Substitutions in a minibinder against an Erysipelothrix protein

The binder covers a surface of helices and neighboring loops, where hydrophobic side chains lie among charged and polar ones. That surface belongs to an integron-associated effector binding protein domain-containing protein from Erysipelothrix. All structures and binding effects here are computed, and none has been tested by experiment.

Target sequence, possibly a single domain: MNLFIREDIRTNSLDDPEFEQKLTSMWERFNTSLPHYDAAKYAVYTDYKTDYKGLYSLGLATEYEQTSELLVVDDRNDYQVFPVDVADKFGVLNTWKLIWSLETSGKLKRAYTIDFEKYYEDGRIDIFIAVE

Starting minibinder, 93 residues: LKVLNPEEALKTIEELADMAKRIKGSFAPPGVEVLLFRFHDLIKNGELKSEEGRRKFKDYGAALESILEEFPEYEEILESDEFKELQRFVERQ

Structure prediction before any mutation:
């Protein structure tokens, strides 16, 4: 799968005092650049220094609106898919808490290659976690 | 403006999160929603009983106000009674 990165930041969300500001600014620029885009949108987690507690890159991407930055998601990667409860106002964040809990307890073996959130046109959200 | 107890503060945070979702739609959570989640989590887990938890709470409050003031799309939230009630709750901790 080919993803064209439009916006990205480098962060450690747990210890970055500017994380929320970076996130807000990044999404604002992304939405401004795509006022009428009606296909799936992606938030992509790459270049992990260690695990989820360390530095990583977070990018906002599309499949069909080309940019100069291409990310290839390898079809050989195994993914565990976590559907987000979109009726939960904190659904994405609570789903990440579940993922971290499963990892910490040894029930989820993360590969730390490329992980992503897929935002469907119909309002569904899935979190794709690369697994060993 | 109401003086909130912790359970009322959780409901107020949820109302503010609903406002943020209406402004942005169902598209990815912005930094405002992340900060509201962190407020909710700190209160729910009883972390306001510690000095470190109260410090985090005040830091998140400062960050939230900064974002709401910087980005015009959040003016409705910044001016809301819910936000002002949350600010007072933060100040009392």
């Amino acid at each position: 799968m080919n993803l064209f990165i439009r916006e990205d930041i480098r962060t450690n969300s747990l210890d970055d005092p500017e994380f929320e500001q970076k996130l807000t600014s990044m999404w604002e620029r992304f939405n401004t650049s795509l006022p009428h885009y009606d296909a799936a949108k992606y938030a992509v987690y790459t270049d992990y220094k260690t695990d989820y507690k360390g530095l990583y890159s977070l990018g906002l991407a599309t499949e069909y609106e080309q940019t100069s930055e291409l990310l290839v998601v390898d079809d050989r990667n195994d993914y565990q898919v976590f559907p987000v409860d979109v009726a939960d106002k904190f659904g994405v964040l609570n789903t990440w808490k579940l993922i971290w809990s499963l990892e910490t307890s040894g029930k989820l073996k993360r590969a730390y290659t490329i992980d992503f959130e897929k935002y469907y046109e119909d309002g569904r959200i899935d979190i794709f976690i690369a697994v060993e | 403006l109401k003086v909130l107890n912790p359970e009322e503060a959780l409901k107020t945070i949820e109302e503010l999160a609903d406002m943020a979702k209406r402004i942005k739609g169902s598209f990815a959570p912005p930094g405002v929603e992340v900060l509201l989640f962190r407020f909710h989590d700190l209160i729910k887990n009883g972390e306001l009983k510690s000095e470190e938890g109260r410090r985090k709470f005040k830091d998140y409050g400062a960050a939230l106000e900064s974002i709401l003031e910087e980005f015009p799309e959040y003016e409705e939230i910044l001016e809301s009674d819910e936000f002002k009630e949350l600010q007072r709750f933060v100040e009392r901790q």

The binder's helix 1 meets target Lys89 and Phe90. Helix 2 spans target Phe19, Phe90 and Leu93, with salt bridges to Glu20 and Lys97, while helix 3 lies against target Glu20, Gln21 and Thr24. Every substitution is in the binder, and each mutant is built on and compared with the best design so far.

How does R38E/Y74Q affect the starting binder? Its Arg38, in helix 2, forms a salt bridge with target Glu20, and its loop residue Tyr74 grazes target Thr24.

Result: It is predicted to underperform by a wide margin and is dropped. The mutant cannot be placed reliably on the target. Repulsion between binder Glu38 and target Glu20 is a likely cause, though Y74Q may contribute.

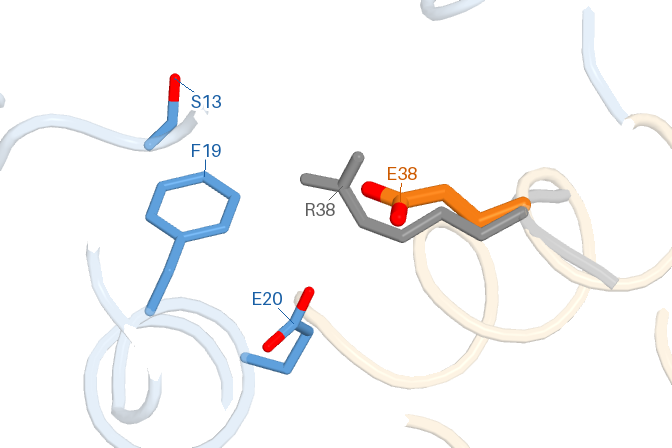
R38E laid onto the earlier pose, with the old side chain gray, the new one orange, and target Ser13, Phe19 and Glu20 blue. These views use one predicted model apiece and draw its polar contacts as dashes; only those that persist from model to model count as bonds in the text.

Where does A17Y/V34R stand relative to the start? Binder Ala17, in helix 1, touches target Lys89 and Phe90; binder Val34, in helix 2, sits against target Phe19, Glu20 and Leu93.

Result: Behind it in predicted binding. Both new residues keep those partners, and Arg34 forms a salt bridge with target Glu20, but binder Gly31 loses its backbone hydrogen bond to target Thr24. The added bulk may prevent close seating.

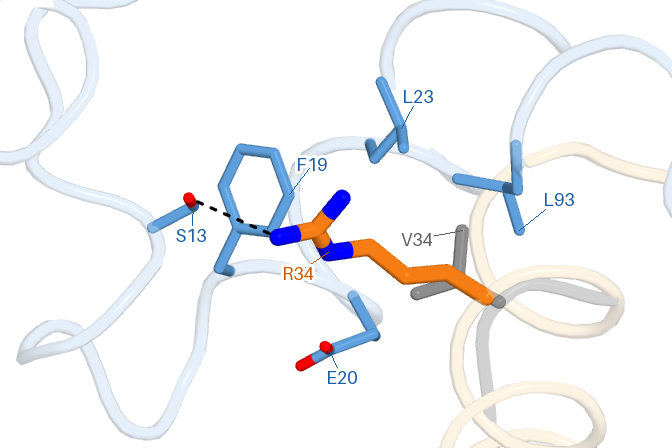
V34R beside target Phe19, Glu20 and Leu93.

Should A28W/R38Y be considered a gain-of-binding mutant? Binder Ala28, in a loop, only brushes target Trp27, while binder Arg38 pairs with target Glu20.

Result: No, it is predicted to lose binding, so the start stands. Trp28 rests against target Trp27, but Tyr38 makes only faint contacts. The new aromatic packing probably cannot repay the lost salt bridge.

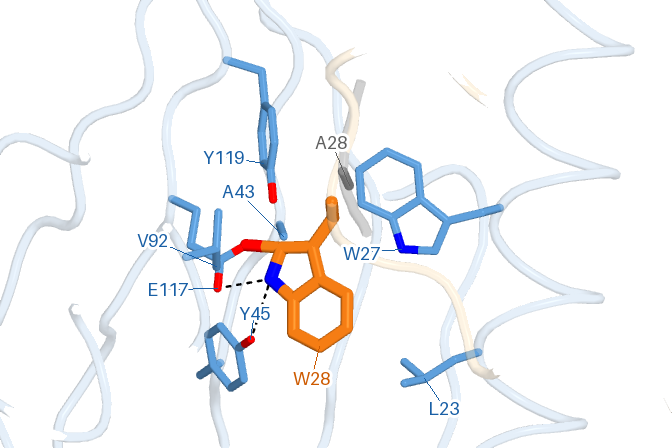
A28W among target residues including Trp27, Val92 and Tyr119.

Is there any binding benefit from P30D? Binder Pro30, in the loop before helix 2, lightly touches target Leu23 and Thr24.

Result: Yes, a large predicted benefit, and P30D is carried forward. Asp30 contacts target Trp27 and binder Pro29 reaches target Leu93, although binder Ala17 leaves target Lys89. Removing proline may let the loop settle, and aspartate often stabilizes the start of a helix.

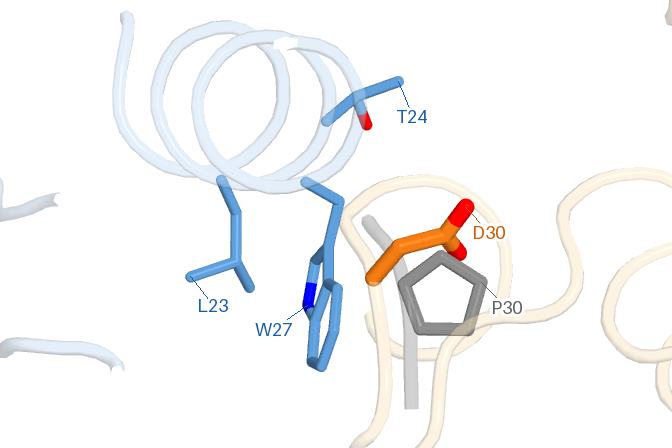
P30D beside target Leu23, Thr24 and Trp27.

Is it true that F27I/V34T would impair recognition? The binder's loop residue Phe27 nestles among target Trp27, Phe30, Lys41, Tyr42 and Tyr119, and its Val34 touches target Leu93.

Result: True, predicted recognition is severely impaired, and the pair is dropped. The binder adopts a different pose, with Ile27 lacking a stable partner and Thr34 meeting target Pro83. A polar group at position 34 may suit the hydrophobic patch poorly, but the two effects cannot be separated.

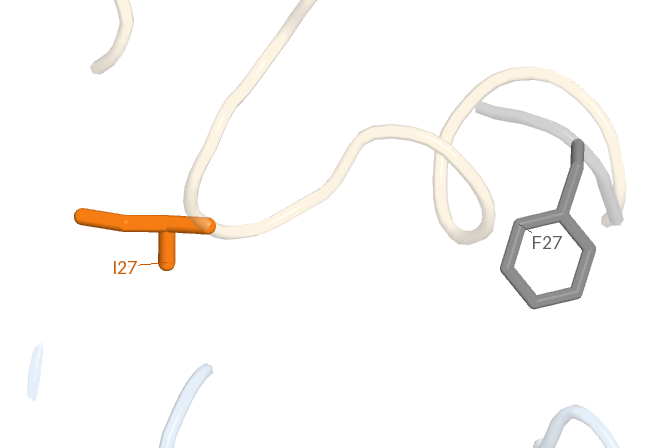
F27I, with the old binder laid onto the new pose and no target residue close enough to draw.

Does D41E/A63R make a better or a worse binder? Binder Asp41, in helix 2, forms a salt bridge with target Lys97; binder Ala63, in helix 3, has no lasting target contact.

Result: A better binder by prediction, and both substitutions are kept. The longer Glu41 retains the bridge and also lies against target Lys97. Arg63 reaches target Pro17 and pairs with target Glu20. Either charge pairing could explain the gain.

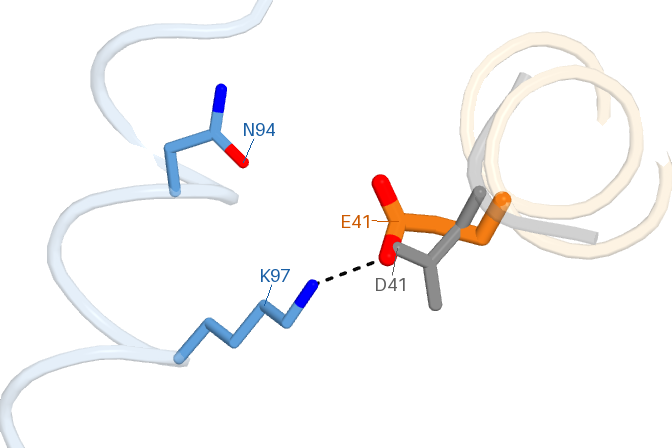
D41E beside target Asn94 and Lys97.

How does E14K/A17T compare with the best design so far? In binder helix 1, Glu14 rests on target Lys89 and Ala17 on target Phe90.

Result: It is expected to underperform badly and is discarded. No dependable bound arrangement emerges. Lys14 may repel target Lys89, and the branched Thr17 may crowd target Phe90 or weaken its own helix.

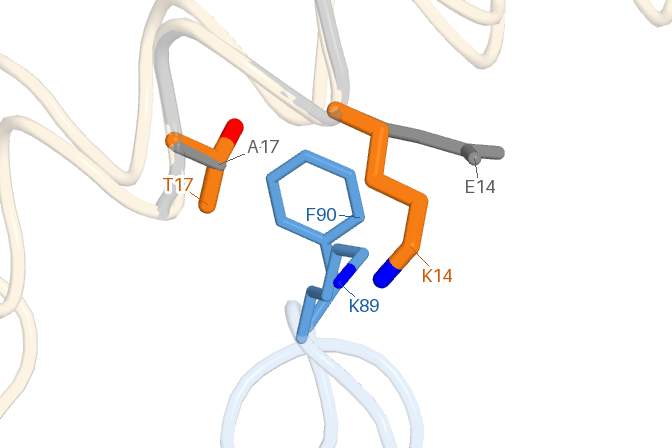
E14K/A17T laid onto the earlier pose, beside target Lys89 and Phe90.

Where does A17E/L35R stand? Binder Ala17 contacts target Phe90, and binder Leu35, in helix 2, lies along target Glu20.

Result: Far behind in predicted binding, so neither substitution stays. The binder's placement is uncertain, leaving no evidence that Arg35 pairs with target Glu20. A charged Glu17 against the ring of target Phe90 is plausibly costly, though either change could be responsible.

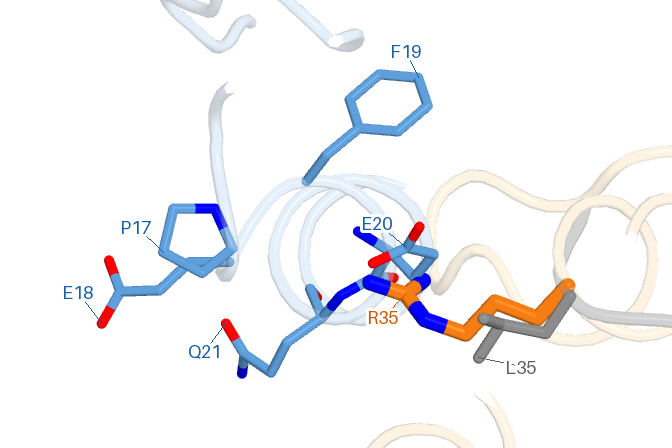
L35R laid onto the earlier pose, near target Pro17, Glu18 and Glu20.

Does K24W/I67Q count as a gain of binding? Binder Lys24, in helix 1, touches target Trp27; binder Ile67, in helix 3, covers target Glu20, Gln21 and Thr24.

Result: No, modeled binding falls, and the pair is set aside. Trp24 spreads over target Thr24, Trp27 and Glu28, and Gln67 hydrogen-bonds to target Thr24. However, binder Asp30, Val34 and Arg63 lose their packing with target Trp27, Glu20 and Pro17, respectively. The new contacts seem to come at the expense of existing ones.

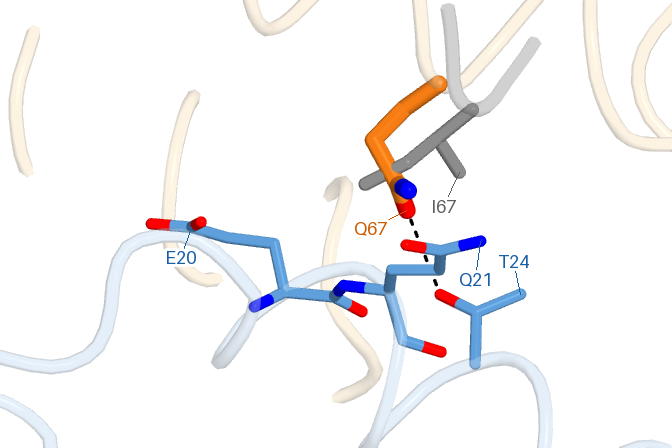
I67Q beside target Glu20, Gln21 and Thr24.

Does F27N/E73K bring any benefit? Binder Phe27 sits in a largely aromatic target patch that includes Trp27 and Tyr119, while the binder's loop residue Glu73 lies near the similarly charged target Glu28.

Result: Yes, a predicted benefit, and both are carried forward. Asn27 only skims target Val86, Val92, Tyr119 and Ile125, and Lys73 just reaches target Glu28. Binder Lys21 and Arg38 gain hydrogen bonds to the backbones of target Lys89 and Ser13, respectively, while binder Lys24 and Asp30 leave target Trp27. Relieved repulsion and an adjusted fit may outweigh the lost aromatic packing.

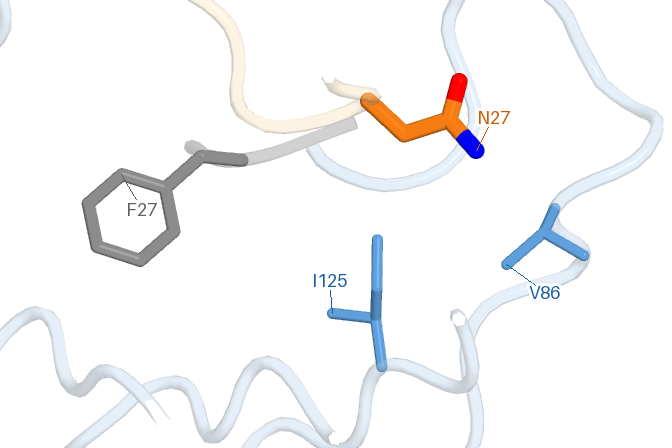
F27N near target Val86 and Ile125, with the old binder laid onto the new pose.

Is it true that E79K would impair recognition? Binder Glu79, in helix 4, makes no consistent contact with the target.

Result: Not true; predicted recognition stays steady, and the change is not kept. Lys79 also lacks a partner, which probably explains why reversing this charge matters little.

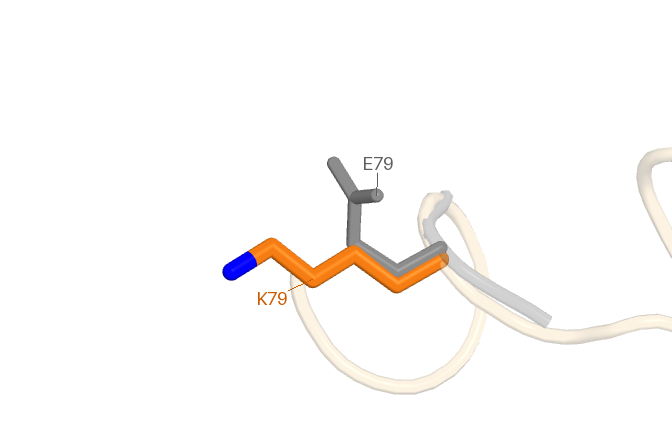
E79K, with no target residue near enough to draw.

Does I13T/L35I make the binder better or worse? Binder Ile13, in helix 1, grazes target Phe90, and binder Leu35 leans on target Glu20.

Result: Neither; computed binding stays comparable, and the best design so far stands. Both new residues keep those contacts, although binder Arg38 loses its hydrogen bond to target Ser13. Position 13 appears peripheral, and isoleucine preserves the nonpolar character of position 35.

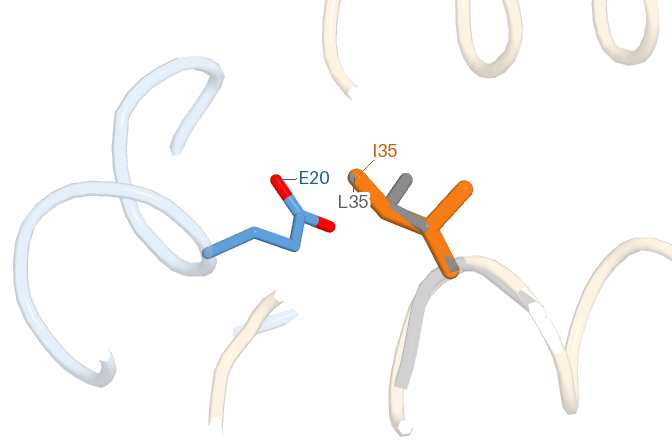
L35I beside target Glu20.

How does D30M/R63Q affect the binder? Its Asp30 now rests on target Thr24, and its Arg63 touches target Pro17 and pairs with target Glu20.

Result: It is predicted to underperform and is dropped. Met30 adds contact with target Trp27, but Gln63 gives up the salt bridge, and binder Lys21 shifts its hydrogen bond from target Lys89 to Val86. Losing aspartate at the start of helix 2, close contact at position 63, or both may be the cause.

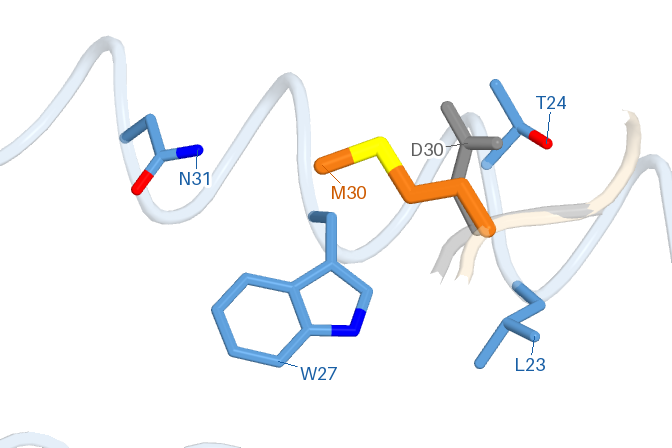
D30M beside target Leu23, Thr24, Trp27 and Asn31.

Where does F71T stand against the best design so far? The binder's loop residue Phe71 lies across target Thr24, Ser25 and Glu28.

Result: Level in predicted binding, so Phe71 stays. Thr71 only brushes target Thr24, and binder Glu70 loses its hydrogen bond to target Gln21. Closer contacts elsewhere, including binder Lys73 with target Glu28, may compensate.

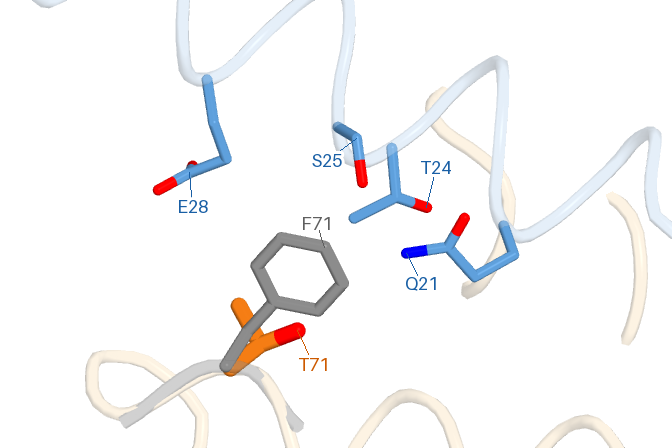
F71T beside target Gln21, Thr24, Ser25 and Glu28.

Should R38K be considered a gain-of-binding mutant? Binder Arg38 pairs with target Glu20 and hydrogen-bonds to the backbone of target Ser13.

Result: No, the predicted effect is neutral, and arginine is retained. Lys38 keeps the salt bridge without the backbone bond. Alongside the glutamate and tyrosine mutants, this suggests that positive charge is what matters here.

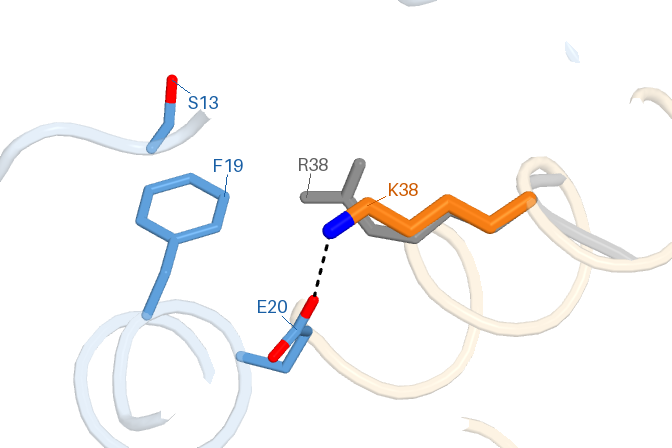
R38K beside target Ser13, Phe19 and Glu20.

Is there any benefit from E70T? Binder Glu70, in helix 3, lies against target Gln21 and hydrogen-bonds to it.

Result: No predicted benefit and no harm, so it is not adopted. Thr70 hardly reaches target Gln21. The hydrogen bond may be worth little because water can replace it.

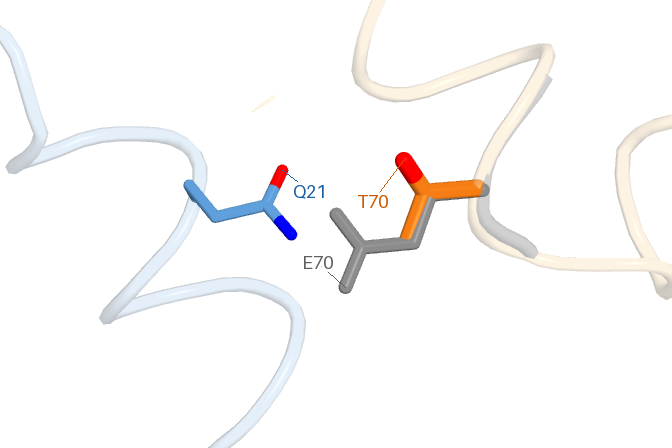
E70T beside target Gln21.

Would R63H/E70D impair recognition? Binder Arg63 engages target Pro17 and Glu20, while binder Glu70 bonds to target Gln21.

Result: No, modeled recognition holds steady, and the design is left unchanged. His63 rests against target Glu20 without a salt bridge, and Asp70 just grazes target Gln21. The bridge from position 63 therefore seems dispensable, perhaps provided some packing remains.

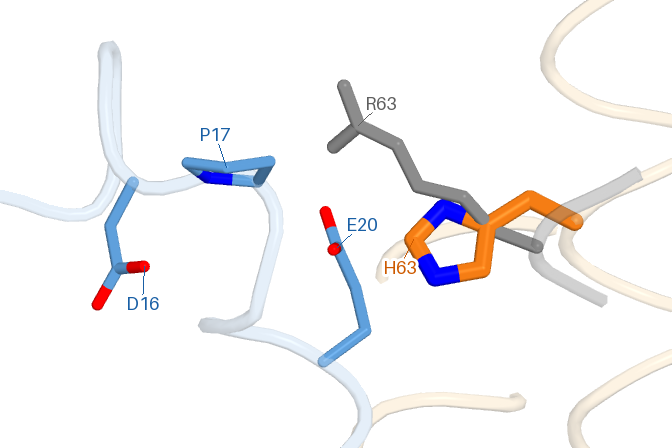
R63H beside target Asp16, Pro17 and Glu20.

The best design overall carries F27N/P30D/D41E/A63R/E73K. It is predicted to bind far better than the start, with a confidently modeled interface.

Its sequence: LKVLNPEEALKTIEELADMAKRIKGSNAPDGVEVLLFRFHELIKNGELKSEEGRRKFKDYGARLESILEEFPKYEEILESDEFKELQRFVERQ

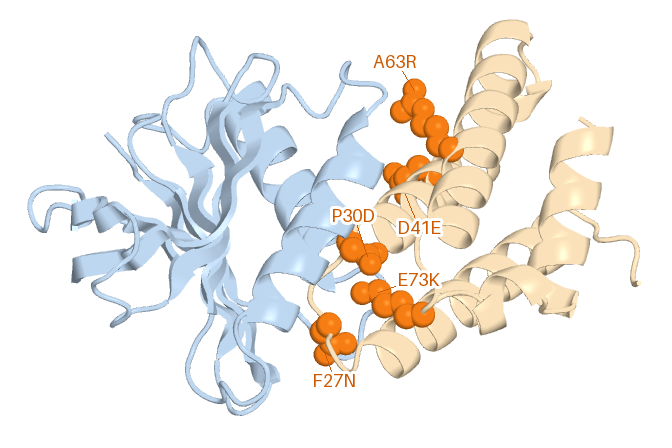
The final complex, with the target pale blue, the binder pale orange, and side chains that differ from the start as orange spheres.

What does this target want from a binder? The predictions favor a nonpolar center, with binder Ala17, Val34, Leu36 and Phe37 covering target Phe19, Phe90 and Leu93, and the backbone of binder Gly31 bonded to target Thr24. Around it they favor complementary charges: arginine or lysine at 38 for target Glu20, acidic residues at 14 and 18 for target Lys89, and another at 41 for target Lys97.

Aspartate at binder position 30 is the only gain traced to a single substitution; Glu41 with Arg63, and Asn27 with Lys73, are favored as pairs. Binder positions 13, 70, 71 and 79 tolerate the changes tried, and 35 accepts isoleucine. On the evidence of paired substitutions, the predictions disfavor like charges facing target Glu20 or Lys89, larger residues at binder position 17, polar or charged ones at 34, and added bulk that displaces existing contacts.